The target is a DUF2513 domain-containing protein from Bacillus, possibly a single domain of it. Its binding site combines helices, a short stretch of strand and an exposed loop, with a mixture of hydrophobic and charged side chains.

Target sequence: MELKPEIVRDILLTIEATKPRNKILKLSDLHRFAVSKQYILDDVLYTVEKLVEAEFIKADLDKIEVGQMTYNGHMFLETIKDRNVWEKTKAVVSKVEGVSLSILTDVASSILKSYLIKE

The binder is a 121-residue nanobody that starts as: QVQLQESGGGLVQAGGSLRLSCAASGTNLRIISWGWYRQAPGKEREFVAAISRSGTALYADSVKGRFTISRDNAKNTVYLQMNSLKPEDTAVYYCAVSIRRAGTNRADYYWGQGTQVTVSS

In silico complex, binder last:
């Protein structure tokens, strides 16, 4: 099972959009997300597991209850919210099979820095 | 195109059991997962259970330990065994399938017409 970068971003955006901040996304919410985005549910659940391992989100994996983004999760999402940064990040990581979340993060940060420094 | 037909609903006393079936028909079926949802009057449709291509089953907390999802790939059929039924399980039960969109990591979702389950006290 491979990490899908587009699912990473969409999950984080969905968590950010959940109001209030203490709202818990349950398995039914993740299934609804998969249906609406036409993602495969197993890819969505795998992505949640990796986001928890990376400490980008808090979740109870036994109950499949997704809580809040961590500070690191917020910082990463802010980096990839910019569509130009995100599209270039995806283009770079598509050259490698089986990208990790750490590589995705490092590439996104590098691209954002390149935009800021060019001025 | 996929058509889904649920069956096995009905009226049952609290504590009883029912087994729902859902058969898929159509051409070139490449089903990757099956799901069951339910909708009670005045409520949103809610997830009940799903079973993946690998056979991994997932359940909503409200039904864990009481409901069992299973599939028969040869018959393109999914089942929901519902035990220890409670009045709050009363709803229209819908089956759903996901089918891989060829050449992509995306899936199309299809829904059945629903079957009524009524649990009396």
């Amino acid at each position: 099972m491979e990490l899908k970068p587009e699912i990473v971003r969409d999950i984080l955006l969905t968590i950010e959009a959940t109001k209030p901040r203490n709202k818990i996304l349950k398995l039914s919410d993740l299934h609804r997300f998969a249906v609406s985005k036409q993602y495969i549910l197993d890819d969505v659940l795998y992505t949640v597991e990796k986001l928890v391992e990376a400490e980008f989100i808090k979740a109870d994996l036994d109950k499949i209850e997704v809580g809040q983004m961590t500070y690191n999760g917020h910082m990463f999402l802010e980096t990839i919210k910019d569509r130009n940064v995100w599209e270039k990040t995806k283009a770079v990581v598509s050259k490698v099979e089986g990208v990790s979340l750490s590589i995705l993060t490092d590439v996104a940060s590098s691209i954002l820095k390149s935009y800021l420094i060019k001025e | 195109q996929v058509q889904l037909q649920e069956s096995g609903g009905g009226l049952v006393q609290a504590g009883g059991s029912l087994r729902l079936s859902c058969a898929a028909s159509g051409t070139n079926l490449r089903i990757i997962s099956w799901g069951w949802y339910r909708q009670a009057p005045g409520k949103e449709r809610e997830f009940v259970a799903a079973i993946s291509r690998s056979g991994t089953a997932l359940y909503a907390d409200s039904v864990k330990g009481r409901f069992t999802i299973s599939r028969d790939n040869a018959k393109n059929t999914v089942y929901l065994q519902m035990n220890s039924l409670k009045p709050e399980d009363t709803a229209v039960y819908y089956c759903a399938v996901s089918i891989r969109r060829a050449g992509t990591n995306r899936a199309d979702y299809y829904w059945g017409q629903g079957t009524q389950v009524t649990v009396s006290s």

Numbering runs sequentially along each chain and follows no antibody scheme. All structures and binding outcomes here are computed predictions, not laboratory measurements.

At the start, the binder's CDR3 lies along the target loop K37 to I40, and CDR1 reaches the target's I40. CDR2 sits near target D42 and L45, while framework residues Y37 and F47 rest on the target helix bearing L27, S28 and H31. Each trial mutates the binder and is compared with the baseline, the best design so far.

Trial 1 examines A107->L in CDR3, and the predicted result is a large loss in binding. Alanine forms a backbone-to-backbone hydrogen bond with target Q38, whereas the leucine variant cannot be placed reliably on the target. Leucine has the same backbone groups, so that bond alone does not explain the loss.

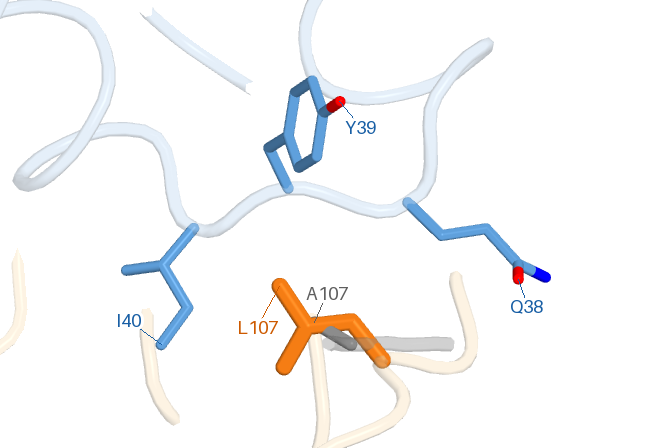
A107->L beside target Q38, Y39 and I40, with the old side chain gray, the new one orange and target residues blue. Here and below, any dashes link polar atoms that lie close in one sampled model; only those that persist from model to model count as bonds in the text.

For R101->Y in trial 2, predicted affinity declines steeply. This CDR3 arginine hydrogen bonds to target Q38, and with tyrosine the binding geometry becomes uncertain. A rigid ring probably cannot reproduce the reach and multiple donors of arginine.

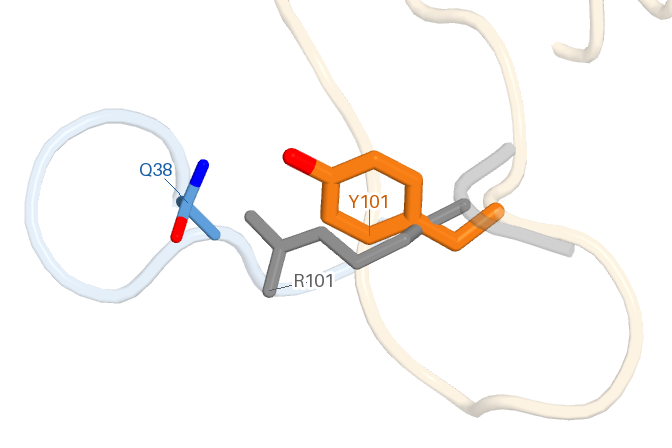
R101->Y beside target Q38.

The modelled affinity of N105->D/Y109->F, trial 3, comes out far behind. In CDR3, N105 rests against target K4, while Y109 lies on target V35 and hydrogen bonds to the backbone of Y39. No dependable complex emerges, and this trial alone cannot assign the blame.

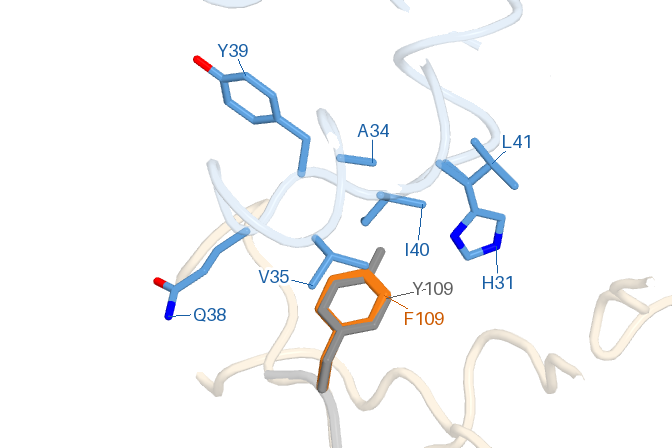
Y109->F among target H31, A34, V35 and Q38 to L41.

Trial 4 puts S52->H/Y109->F on the binder, and predicted binding is sharply down. S52, in CDR2, only grazes target D42, and the histidine's contacts are unknown because the placement is again unreliable. The mutation shared with the previous trial is a natural suspect.

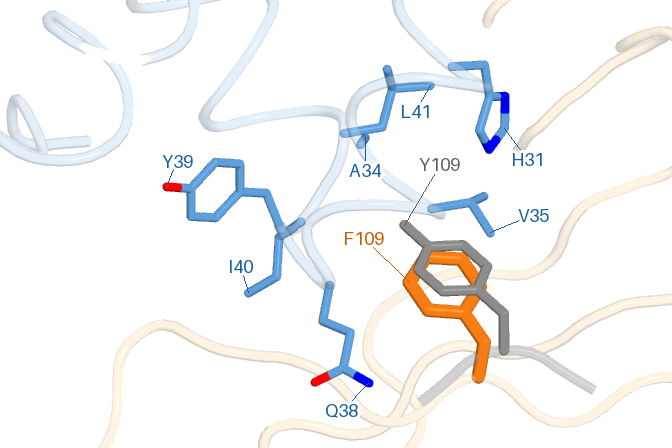
Y109->F from the S52->H/Y109->F variant, near target V35 and Y39.

In trial 5, Y109->F alone is predicted to be very harmful. Phenylalanine keeps the ring but lacks the hydroxyl, and the complex is no longer well defined. We infer that the hydrogen bond to the target's Y39 backbone is an anchor. This mutation could account for both preceding losses, leaving N105->D and S52->H unjudged.

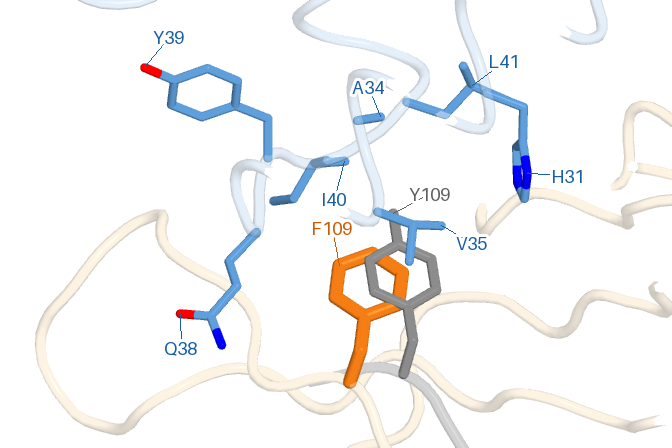
The single mutation Y109->F near target V35 and Y39.

Trial 6 tests S52->T, and the prediction is a gain over the baseline. Threonine packs against target D42, which serine only brushed, and the backbone of binder R53 gains a hydrogen bond to D42. The extra methyl group plausibly fills a small gap and steadies CDR2. T52 is carried forward.

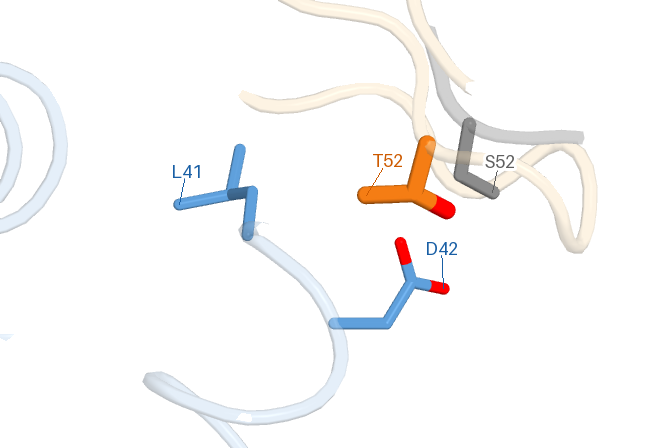
S52->T beside target L41 and D42.

With S54->H/L58->Y in trial 7, computed affinity declines. Both lie in CDR2, where position 54 skims target D42 before and after. Y58 exchanges leucine's contact with target L27 for one with L45 and a hydrogen bond to D42. Meanwhile, binder R53 loses its backbone bond to D42, which may outweigh the new contacts.

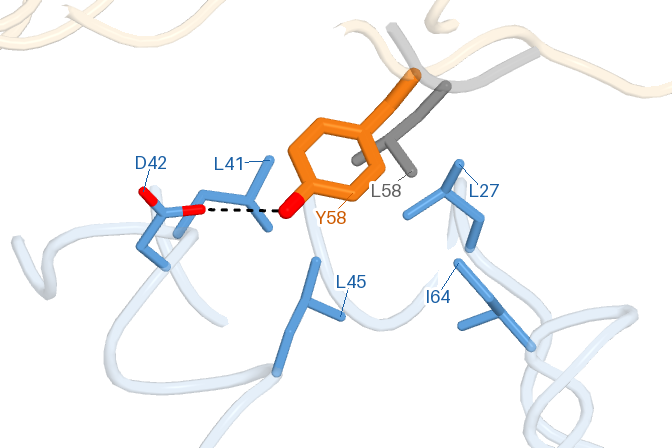
L58->Y among target L27, L41, D42, L45 and I64.

In trial 8, R53->H/L58->F comes out far behind in predicted affinity. F58 extends its packing from target L27 to L45 and I64, but H53 hardly meets D42 and lacks the backbone bond. More hydrophobic contact does not rescue this pair, although neither mutation is isolated.

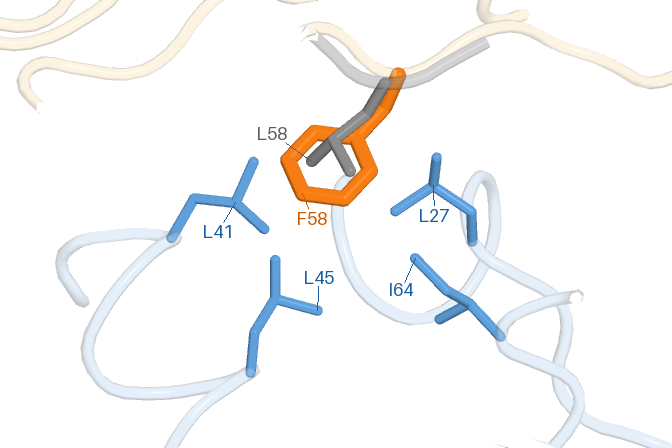
L58->F among target L27, L41, L45 and I64.

Trial 9 places T52->Y on the binder, and modelled binding falls a long way. Tyrosine still lies against target D42, but binder R53 loses its backbone bond there, and binder Y109 loses a contact with target A34. The ring is probably too bulky and shifts the neighboring loops.

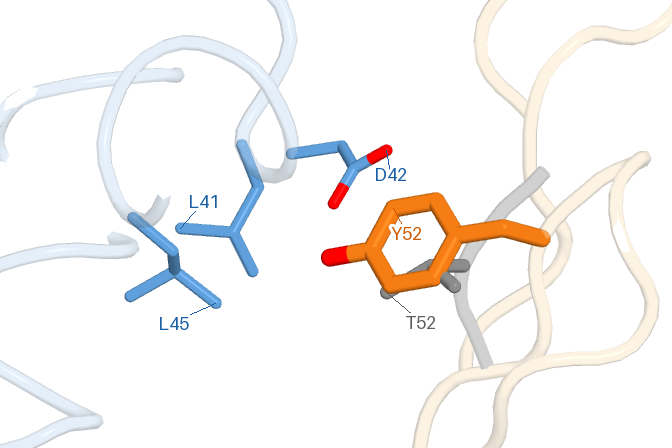
T52->Y beside target L41, D42 and L45.

For predicted binding, N105->Q in trial 10 makes little difference. Both amides rest against target K4, so an extra methylene seems to offer nothing new. The baseline keeps N105.

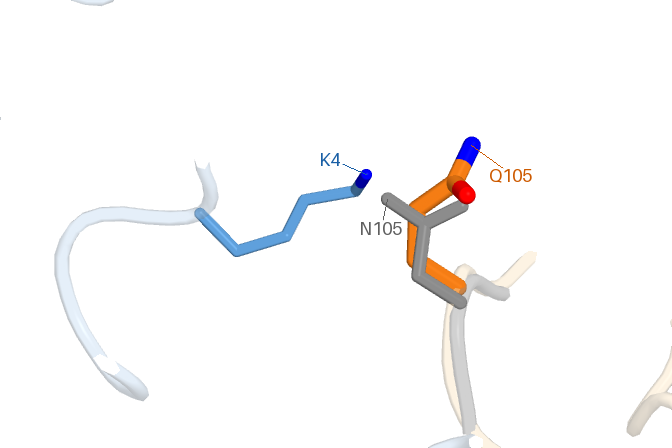
N105->Q beside target K4.

Trial 11 examines N105->Y/A107->Y, and the computed result is a gain. Y105 keeps the contact with target K4. Y107 retains the backbone bond to target Q38 and adds packing against Q38, Y39 and I40. In CDR2, R53 now meets target I40, L58 meets L41, and the S54 backbone bonds to D42, although binder Y109 leaves target A34.

Broad rings may suit these exposed surfaces, and size alone evidently does not explain the earlier A107->L result. Neither tyrosine can be credited separately, and both enter the baseline.

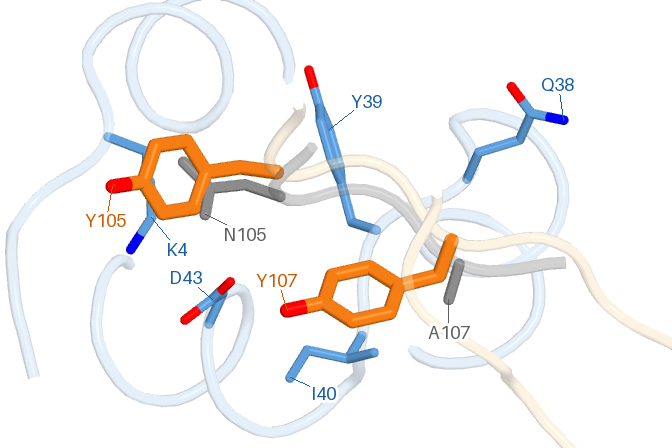
N105->Y/A107->Y with target K4, Q38, Y39, I40 and D43.

For D108->G in trial 12, expected affinity drops. This CDR3 aspartate only brushes target Q38, and glycine makes no lasting contact, though binder T52 gains a hydrogen bond to target D42. The contacts explain little here, but glycine may leave CDR3 too flexible.

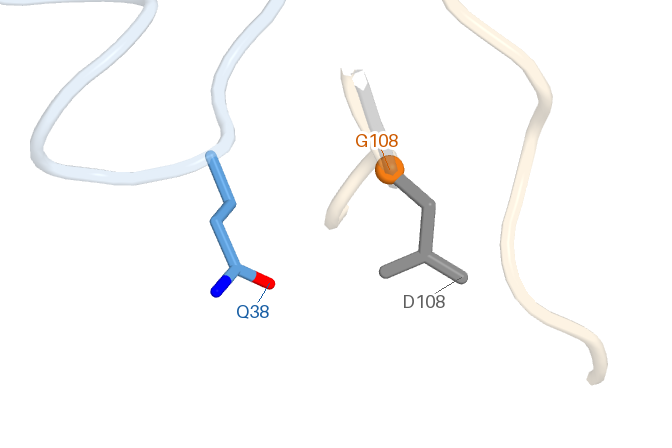
D108->G beside target Q38.

The predicted affinity of I32->E, trial 13, comes out ahead. This CDR1 position goes from packing on target I40 to scarcely reaching it. Binder S33 takes up that contact and R53 packs against target D42, while L58 loses target L41. Since glutamate gains no partner on the target, the benefit is probably indirect, through a resettling of the loops. E32 joins the baseline.

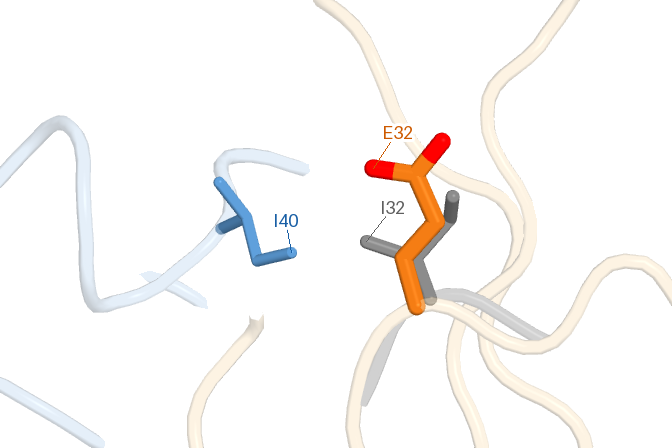
I32->E beside target I40.

Trial 14 brings L29->S/S54->D, and modelled binding is essentially flat. Position 29, in CDR1, has no persistent target contact with either residue. D54 keeps the backbone bond to target D42, despite bringing two negative charges close together.

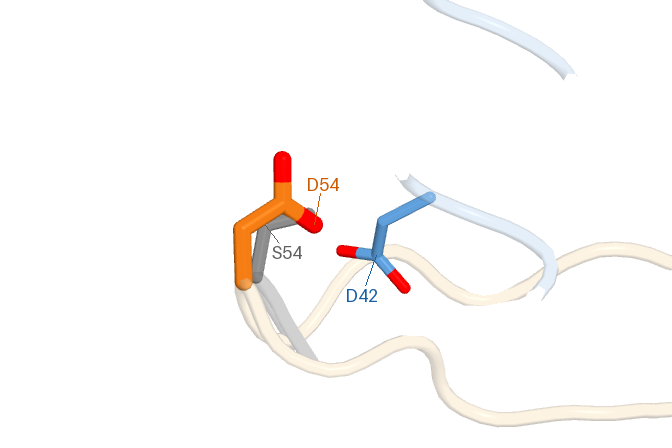
S54->D from the L29->S/S54->D variant, beside target D42.

S54->D alone, in trial 15, is predicted to be about neutral. The backbone bond and the like-charge approach to target D42 both recur, suggesting that the main chain matters more here than the side chain. By comparison, L29->S appears neutral too. Neither mutation is kept.

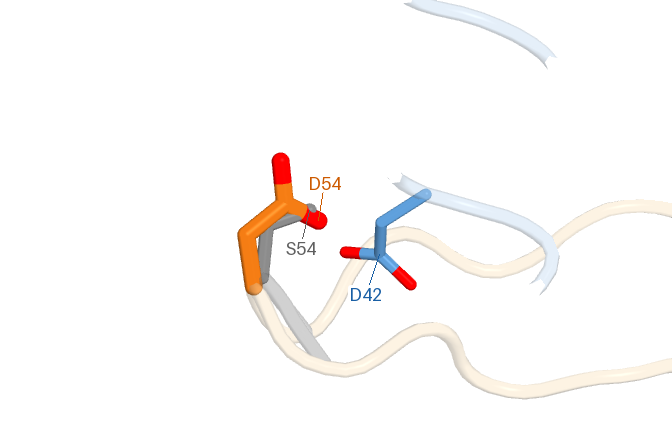
The single mutation S54->D beside target D42.

Trial 16 tests R106->I, and the prediction is a heavy loss. This CDR3 arginine hydrogen bonds to the target's K37 backbone and to Y39, and lies against Q38 and Y39. The isoleucine variant has no trustworthy placement, plausibly because a short, nonpolar side chain cannot supply those bonds.

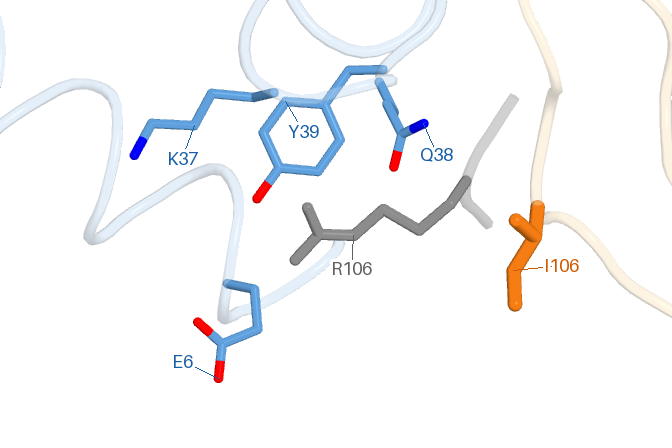
R106->I, laid onto the earlier design's pose, near target E6, K37, Q38 and Y39.

With S98->N/R101->K in trial 17, computed affinity declines severely. In CDR3, S98 lightly touches target I40 and R101 bonds to target Q38, but the variant's position on the target is unresolved. Together with R101->Y, this suggests that arginine's geometry matters beyond its charge, although N98 could also be responsible.

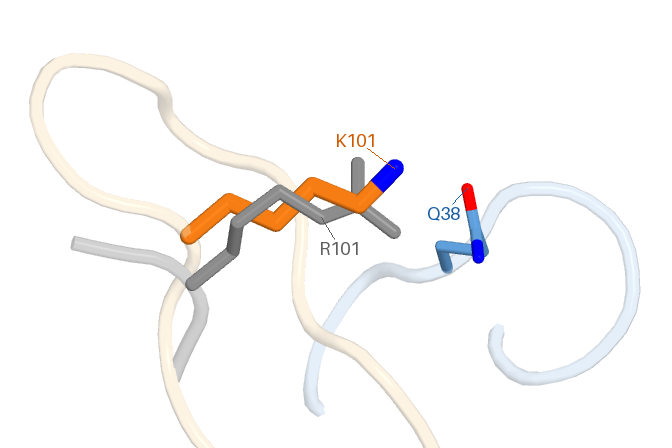
R101->K beside target Q38.

The best design overall is that of trial 13, carrying I32->E/S52->T/N105->Y/A107->Y. It is predicted to bind far better than the starting nanobody, with a confidently modelled interface that includes a salt bridge from binder R53 to target D43.

Final sequence: QVQLQESGGGLVQAGGSLRLSCAASGTNLRIESWGWYRQAPGKEREFVAAITRSGTALYADSVKGRFTISRDNAKNTVYLQMNSLKPEDTAVYYCAVSIRRAGTYRYDYYWGQGTQVTVSS

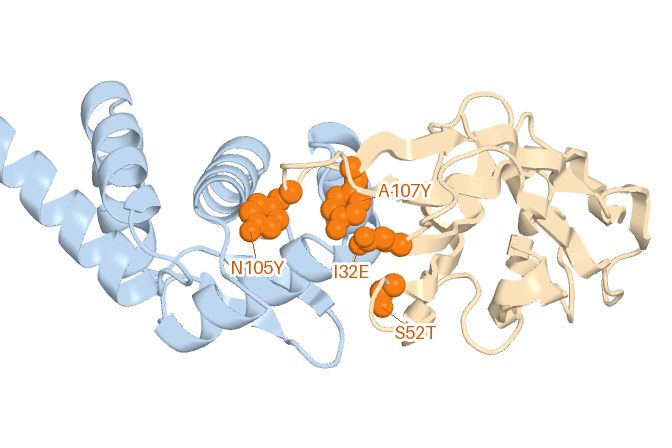
The whole final complex, with the target pale blue, the binder pale orange and side chains that differ from the start as orange spheres.

Above all, the predictions favor a binder that hydrogen bonds to the target's K37 to I40 loop. In CDR3, that means arginines at 101 and 106 and a tyrosine with its hydroxyl at 109. Tyrosines at 105 and 107, favored as a pair, add rings against target K4 and the same loop.

Around target D42, the predictions favor a compact threonine at binder position 52 and backbone hydrogen bonds from 53 and 54. Glutamate is preferred to isoleucine at 32, with S33 covering target I40. Binder Y37 and F47 cover the helix around target H31 but remain untested.

The changes to avoid are removing the CDR3 hydrogen-bonding side chains, or introducing leucine at 107, glycine at 108 or tyrosine at 52. Aromatic rings at 58 also warrant caution, though they are tried only in pairs. Added contacts do not appear to pay when the backbone bond from binder R53 to target D42 is lost.